# Reshaping a minibinder against a Selenomonadaceae diphosphohydrolase domain

The target is a dATP/dGTP diphosphohydrolase N-terminal domain-containing protein from Selenomonadaceae, and the sequence here may be just one domain of it.

Target sequence: MDAGWLEAVARGLTAGAEKHPGETWRQIPPKEHAARAMRHLNLYRTGDRKDTHLINAAMRCMMAYATEKARREERA

The starting binder, a helical protein of 78 residues: SDSEDLSKLMKILLEVVQTGDIEKGKEKVEKAVKELIEIAPEHKKDFEELLERIQNAKNEREFRKRVFNLMMLVATFS

A model of the two together, with the target as the first chain:
């Protein structure tokens, strides 16, 4: 595993004081991210290799977690 | 198809983040962004801003982070 890749993921998922271009995924409900991740995993499991399903599912799970954590912190 | 095109572009972006070669990576990202704009012109402004930030990255850390930000936007298309 490339440490630079892990650092990029950690930094990209961390909410900062500044808004960045293309961060509208933070407004998508965690349940929607989870649903899209499940769709990707089902397509992968059934043999579809025309899309990067595993990568997209992993990214959607990380986005679901980050958005859920942010919403939990807002309620606290 | 747009799905197959997005998949190809996502693989390219992932490879760029994993290798960390800034100069070769900037060239690949620029080409990928031009294709992304054709696929999703409604996001043209976001794509152009992300490309500018990627091209102005001062070090490998910033470069990788900014390319990953682009990947997160692309991931929301599917």
């Amino acid at each position: 595993m490339d440490a630079g890749w892990l650092e990029a993921v950690a930094r990209g998922l961390t909410a900062g004081a500044e808004k960045h271009p293309g961060e509208t995924w933070r407004q998508i409900p965690p349940k929607e991210h989870a649903a899209r991740a499940m769709r990707h995993l089902n397509l992968y499991r059934t043999g579809d290799r025309k899309d990067t399903h595993l990568i997209n599912a992993a990214m959607r799970c990380m986005m679901a977690y980050a958005t859920e954590k942010a919403r939990r912190e807002e309620r606290a | 198809s747009d799905s197959e095109d997005l998949s190809k572009l996502m693989k390219i972006l992932l490879e760029v983040v994993q290798t960390g070669d800034i100069e070769k990576g900037k060239e690949k990202v620029e080409k990928a962004v031009k294709e992304l704009i054709e696929i999703a012109p409604e996001h043209k402004k976001d794509f152009e801003e992300l490309l500018e930030r990627i091209q102005n990255a001062k070090n490998e850390r910033e470069f990788r982070k900014r390319v990953f930000n682009l990947m997160m936007l692309v991931a929301t298309f599917s």

The site combines a helical surface around target W25, I55, M59 and M63 with two loop stretches, P21 to E23 and K50 to T52. The binder faces it with helices 1, 3 and 4. All structures and binding changes here come from a computational model assessing predicted interfaces, not from measurement. Each variant alters the running best, and every change is in the binder.

## E49->A/L73->Q/T76->I/S78->Q

Problem: What do one change in helix 3, two in helix 4 and one at the tail do together?

Solution: The variant scores above the start and becomes the running best. Where L73 only rested against target G22, Q73 hydrogen-bonds to the target backbone at G22, T24 and W25. I76 keeps threonine's contacts with target W25 and I28 and also reaches R60 and M63. A49 stays on target P21, while Q78 keeps bonds to target R36 and N56 but loses H40. Positions 73 and 76 are plausible contributors, though neither is isolated.

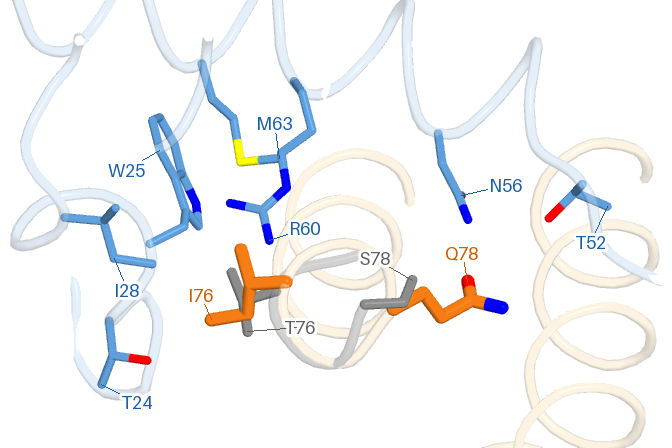
S78->Q and T76->I near target W25, I28, N56 and R60, with old side chains gray, new ones orange and target residues blue. These views use one predicted model apiece and draw its polar contacts as dashes; the text follows the consensus of the predictions, so the two can differ.

## S3->K/M71->K

Problem: How do lysines fare in helices 1 and 4?

Solution: This is a far poorer predicted binder, and the model cannot place it reliably. S3 had hydrogen-bonded to target D51, and M71 lay against target M59. Putting a charge on that greasy methionine may be costly.

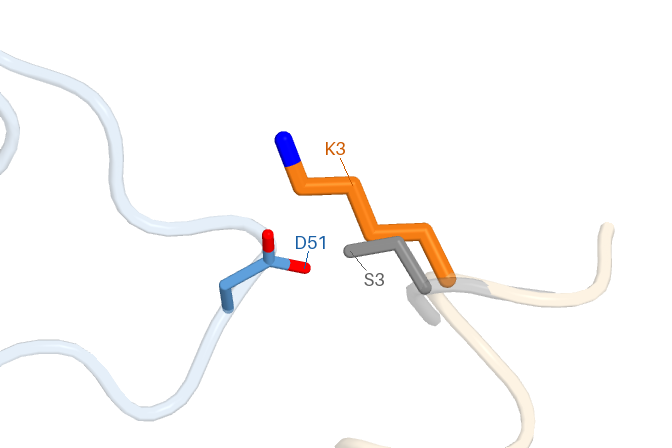
S3->K by target D51, with the variant overlaid on the earlier pose.

## Q73->F/Q78->S

Problem: What if an aromatic ring takes position 73 and the tail returns to serine?

Solution: The pair is computed to be strongly unfavorable, leaving the docking uncertain. Q78 had bonded to target R36 and N56, but so did the original serine. Suspicion falls more on F73, whose ring cannot reproduce glutamine's bonds to the target backbone.

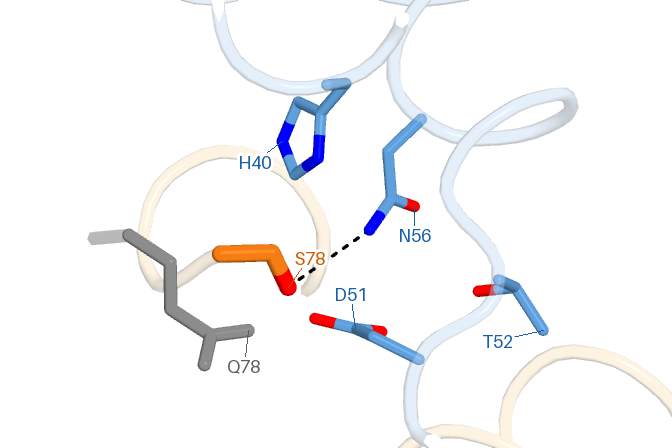
Q78->S near target H40, D51, T52 and N56.

## L50->N

Problem: Does leucine or asparagine better suit this helix 3 position?

Solution: Asparagine scores above leucine and joins the running best. L50 leaned on target G22 and E23, whereas N50 hydrogen-bonds to the G22 backbone. Binder N69 switches from target E23 to that backbone too, and binder R53 gains a bond to target P21 and a salt bridge with E23. Glycine leaves its backbone accessible, which probably rewards a polar partner.

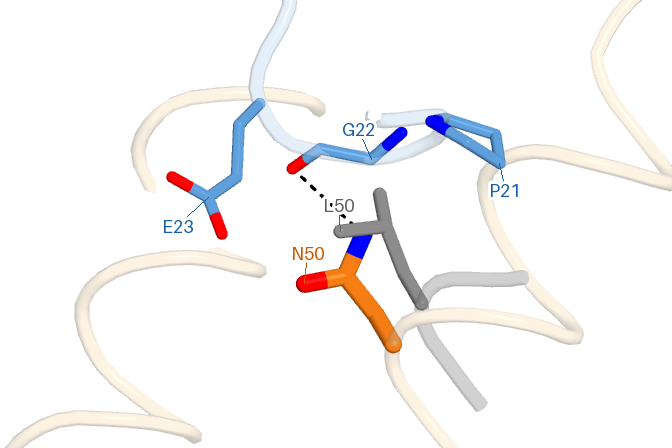
L50->N beside target P21, G22 and E23.

## M72->F/F77->L

Problem: What comes of adding one ring to helix 4 and removing another?

Solution: The result is a better predicted binder, and both changes carry forward. F72 keeps methionine's contacts with target W25, M59 and M63 and adds M62, which binder F68 gives up. Aromatic rings generally sit well among methionines. Position 77 has no consistent target contact before or after.

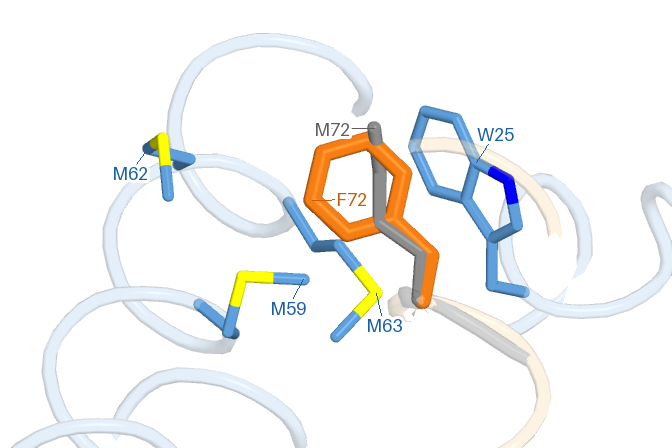
M72->F among target W25, M59, M62 and M63.

## R53->Y

Problem: Can tyrosine stand in for arginine in helix 3?

Solution: It scores far below the running best. Y53 lies against target H20 and P21, giving up arginine's bond to the P21 backbone and its salt bridge with E23. Binder D46 and N69 also lose their bonds to target G22, suggesting that arginine steadies a wider network.

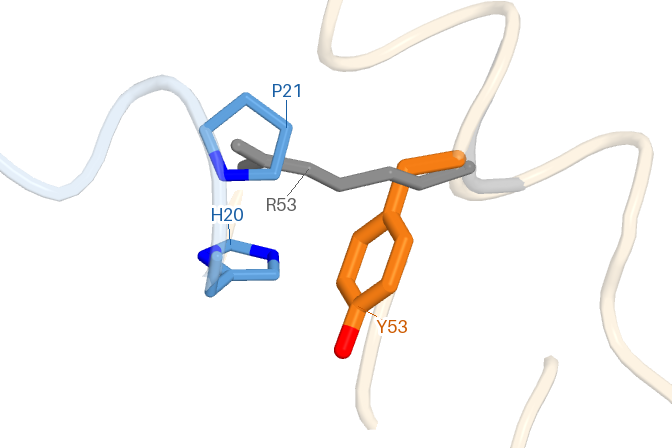
R53->Y near target H20 and P21, with the old binder overlaid on the new pose.

## N50->S/M71->I

Problem: How does a shorter polar residue at 50 combine with a branched one at 71?

Solution: The combination is computed to be very unfavorable. I71 still meets target M59, but S50 only grazes target P21, and the bonds from binder positions 50 and 46 to target G22 disappear. Serine may simply be too short, although isoleucine could share the blame.

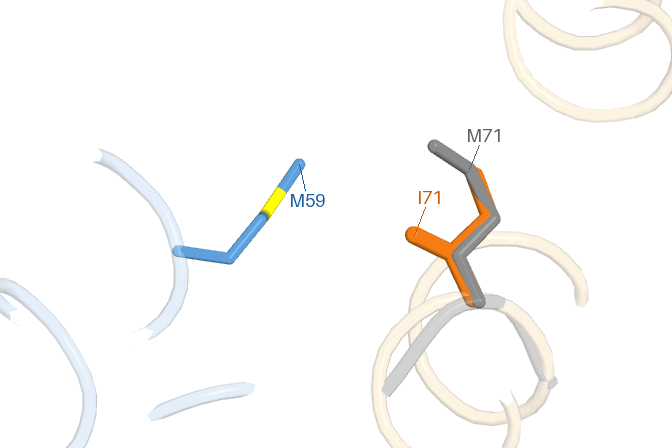
M71->I against target M59, with the old binder overlaid on the new pose.

## E4->D/S7->V/K11->R/D46->H

Problem: What happens when three helix 1 positions change along with position 46?

Solution: Predicted binding is much poorer. V7 lacks the hydroxyl that S7 offered target D51 and T52, and D4 largely withdraws from target K50. R11 sits on target T52 as lysine did, while H46 bonds to the backbone of target P21 instead of G22. Disturbing both target loops may explain the drop.

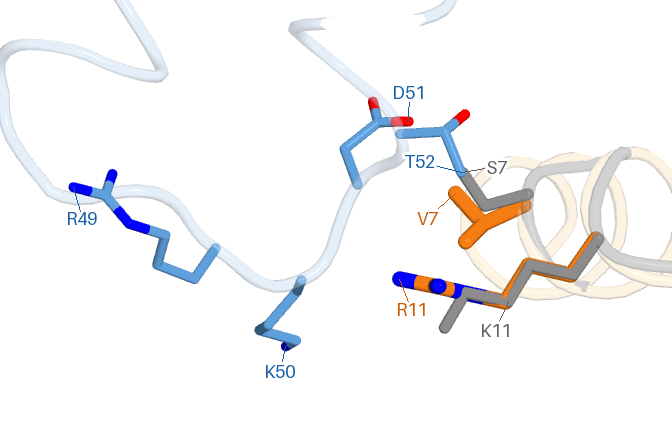
S7->V and K11->R by target K50, D51 and T52, with the old binder overlaid on the new pose.

## F72->M

Problem: What does restoring methionine at 72 do on its own?

Solution: The variant scores about level with the running best, which keeps F72. M72 still touches target W25, M59 and M63, and binder F68 takes over M62. The earlier gain therefore cannot be pinned on the ring. F77->L may have helped, but the contacts do not show how.

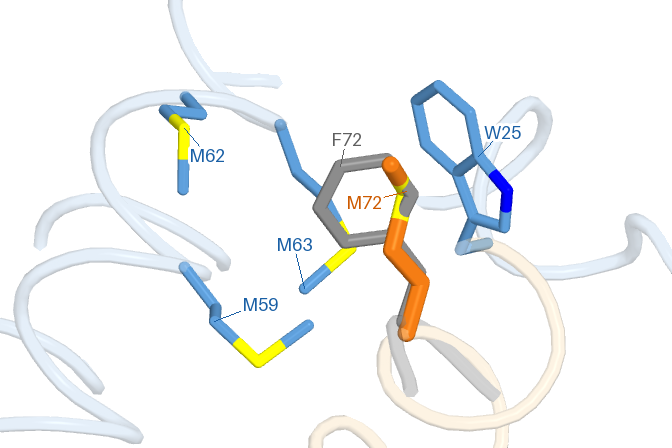
F72->M among target W25, M59, M62 and M63.

## N50->D/A75->M

Problem: How are an acid at 50 and a longer side chain at 75 received?

Solution: They score far below the running best, with no dependable pose. Aspartate cannot donate a hydrogen bond as N50 can to target G22, and it brings negative charge near target E23. A75 just brushed target N56, M59, R60 and M63, so methionine may overfill that space.

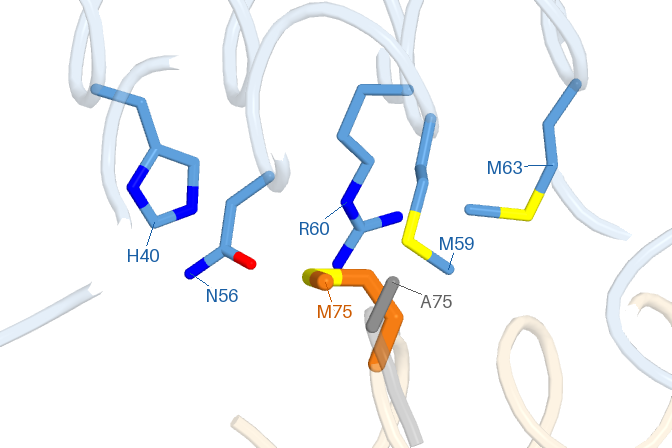
A75->M near target N56, M59, R60 and M63.

## F72->L/I76->L

Problem: Can leucines serve at these two helix 4 positions?

Solution: This variant is a poorer predicted binder. L72 trades target M62 for L13, and L76 keeps target W25, I28 and M63 but loses R60. Since M72 also missed M62 without penalty, shape or the change at 76 seems the likelier cause.

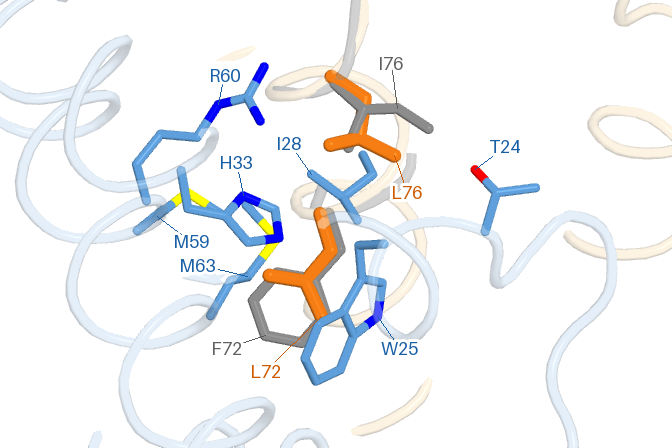
I76->L and F72->L near target W25, I28, M59 and M63, with the old binder overlaid on the new pose.

## L9->Q/L14->F

Problem: What do a glutamine and a phenylalanine bring to helix 1?

Solution: Together they are computed to be favorable, giving a new running best. F14 sits on target I55 as leucine did, while position 9 still has no lasting target contact. Binder F68 gains target M62, and binder A75 settles against target M59. The larger ring may improve the fit, but its share cannot be separated.

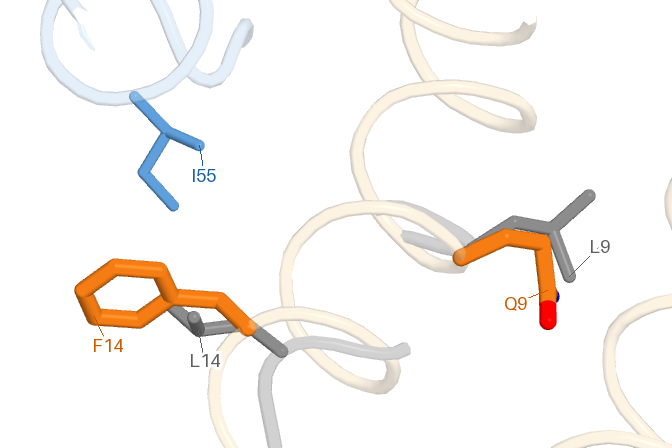
L14->F and L9->Q, shown with target I55.

## S7->R/I76->L

Problem: How does arginine at 7 pair with leucine at 76?

Solution: The pair scores far below the running best. R7 bonds to the backbone of target K50 but forfeits serine's bonds to D51 and T52, and L76 again misses target R60. An opposite charge near target D51 apparently does not make up for these losses.

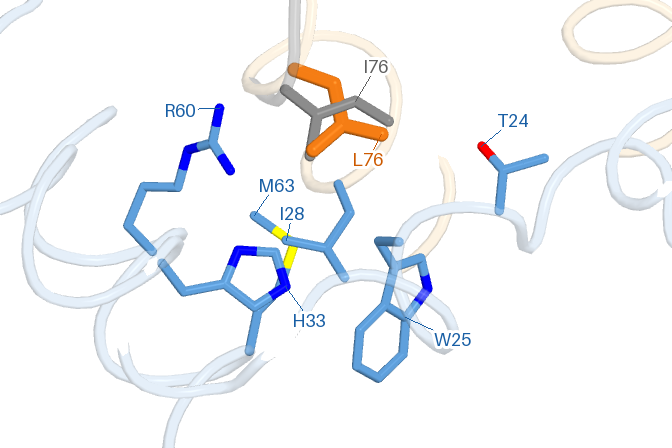
I76->L near target W25, I28, R60 and M63.

## D46->E/F72->L

Problem: What follows from lengthening the acid at 46 and placing leucine at 72?

Solution: The outcome is a much poorer predicted binder. E46 keeps the charge but loses the bond to target G22, only skimming that loop. L72 retains target W25, M59 and M63, yet neither it nor binder F68 reaches M62. Side-chain length may matter at 46.

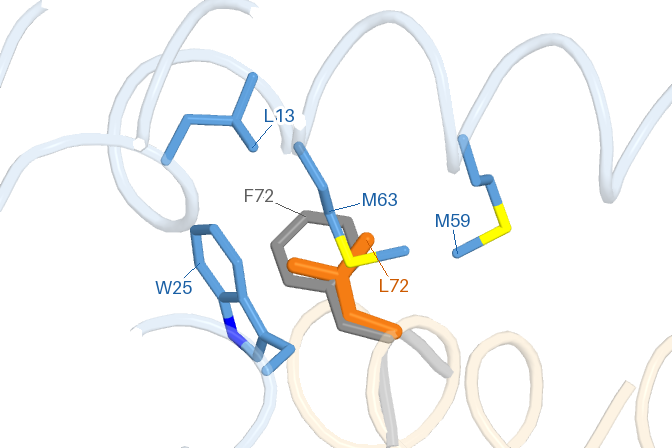
F72->L near target W25, M59 and M63, with the old binder overlaid on the new pose.

## S3->G/A49->S/R53->F/Q73->A

Problem: How do four changes spread across three helices play out?

Solution: They are computed to be highly unfavorable. G3 drops the bond to target D51, F53 loses those to target P21 and E23, and A73 loses those to target T24 and W25. S49 stays on target P21. With binder D46 and N50 also releasing target G22, the dismantled polar network is the probable cause.

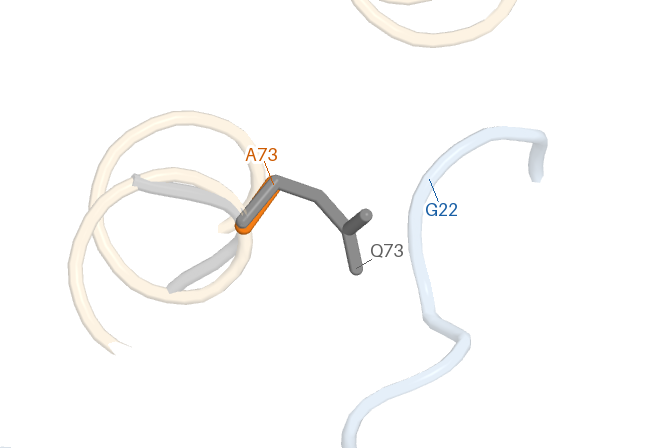
Q73->A by target G22, with the old binder overlaid on the new pose.

## N69->S/I76->L

Problem: What is the effect of serine at 69 alongside leucine at 76?

Solution: The variant scores far below the running best, and the binder shifts on the target. S69 makes neither of asparagine's bonds to target G22 and W25, while L76 slips off target I28 and R60. Every variant containing L76 fares worse, though it never appears alone.

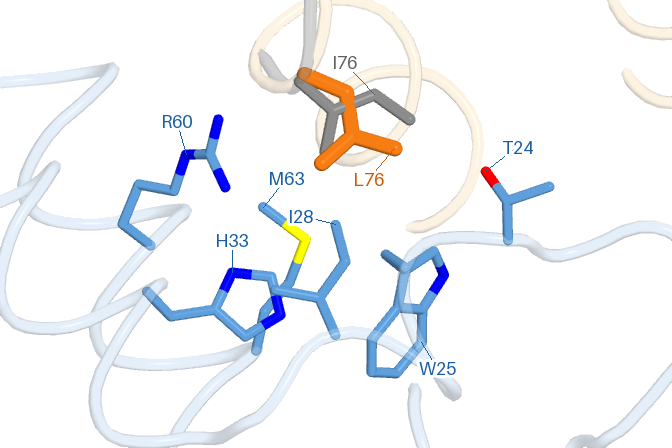
I76->L near target W25, I28, R60 and M63, with the old binder overlaid on the new pose.

## S3->R/F68->I/F72->V/Q78->T

Problem: What do branched residues at 68, 72 and 78 do with arginine at 3?

Solution: Predicted binding is far poorer, and no trustworthy pose emerges. F68 and F72 had covered target M59 and M62, so smaller residues may leave gaps. The bonds from binder S3 to target D51, and from binder Q78 to target R36 and N56, are also at risk.

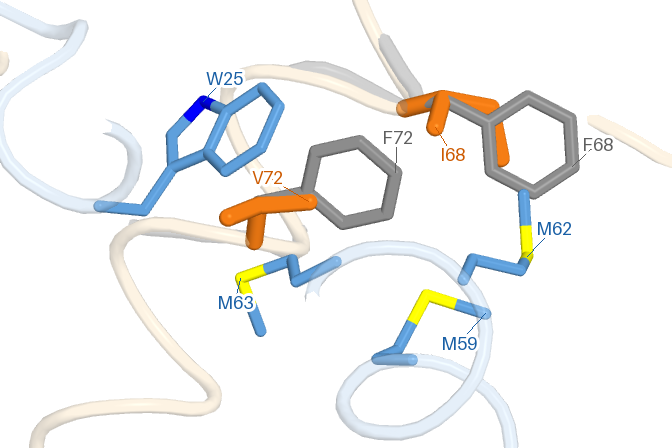
F72->V and F68->I near target W25, M59, M62 and M63, with the variant overlaid on the earlier pose.

## The resulting design

The overall best carries L9->Q/L14->F/E49->A/L50->N/M72->F/L73->Q/T76->I/F77->L/S78->Q. It scores far above the start, with a confidently predicted interface.

Final sequence: SDSEDLSKQMKILFEVVQTGDIEKGKEKVEKAVKELIEIAPEHKKDFEANLERIQNAKNEREFRKRVFNLMFQVAILQ

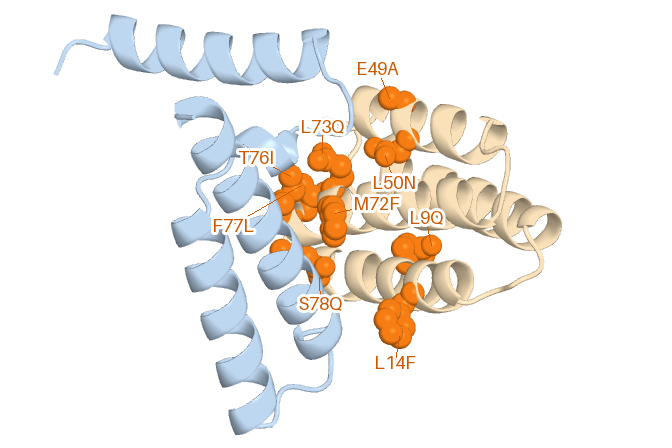
The final complex, with the target pale blue, the binder pale orange and side chains that differ from the start as orange spheres.

## What this target wants

The predictions favor a nonpolar center with closely fitted polar edges. Binder F68, M71, F72 or M72, a small A75 and I76 cover the target surface around W25, M59 and M63, while binder M10 and F14 meet target I55.

Along target P21 to W25, they favor hydrogen bonds, many to backbone, from binder D46, N50, N69 and Q73, plus the positive R53 opposite target E23. Small hydroxyls at binder 3 and 7 suit target D51 and T52, and binder Q78 ties the tail to target R36 and N56.

The clearest thing to avoid is tyrosine in place of binder R53. Evidence from combined changes also argues against resizing the other polar residues or making them greasy, placing charge at 71, adding bulk at 75, using leucine at 76, or shrinking 68 and 72.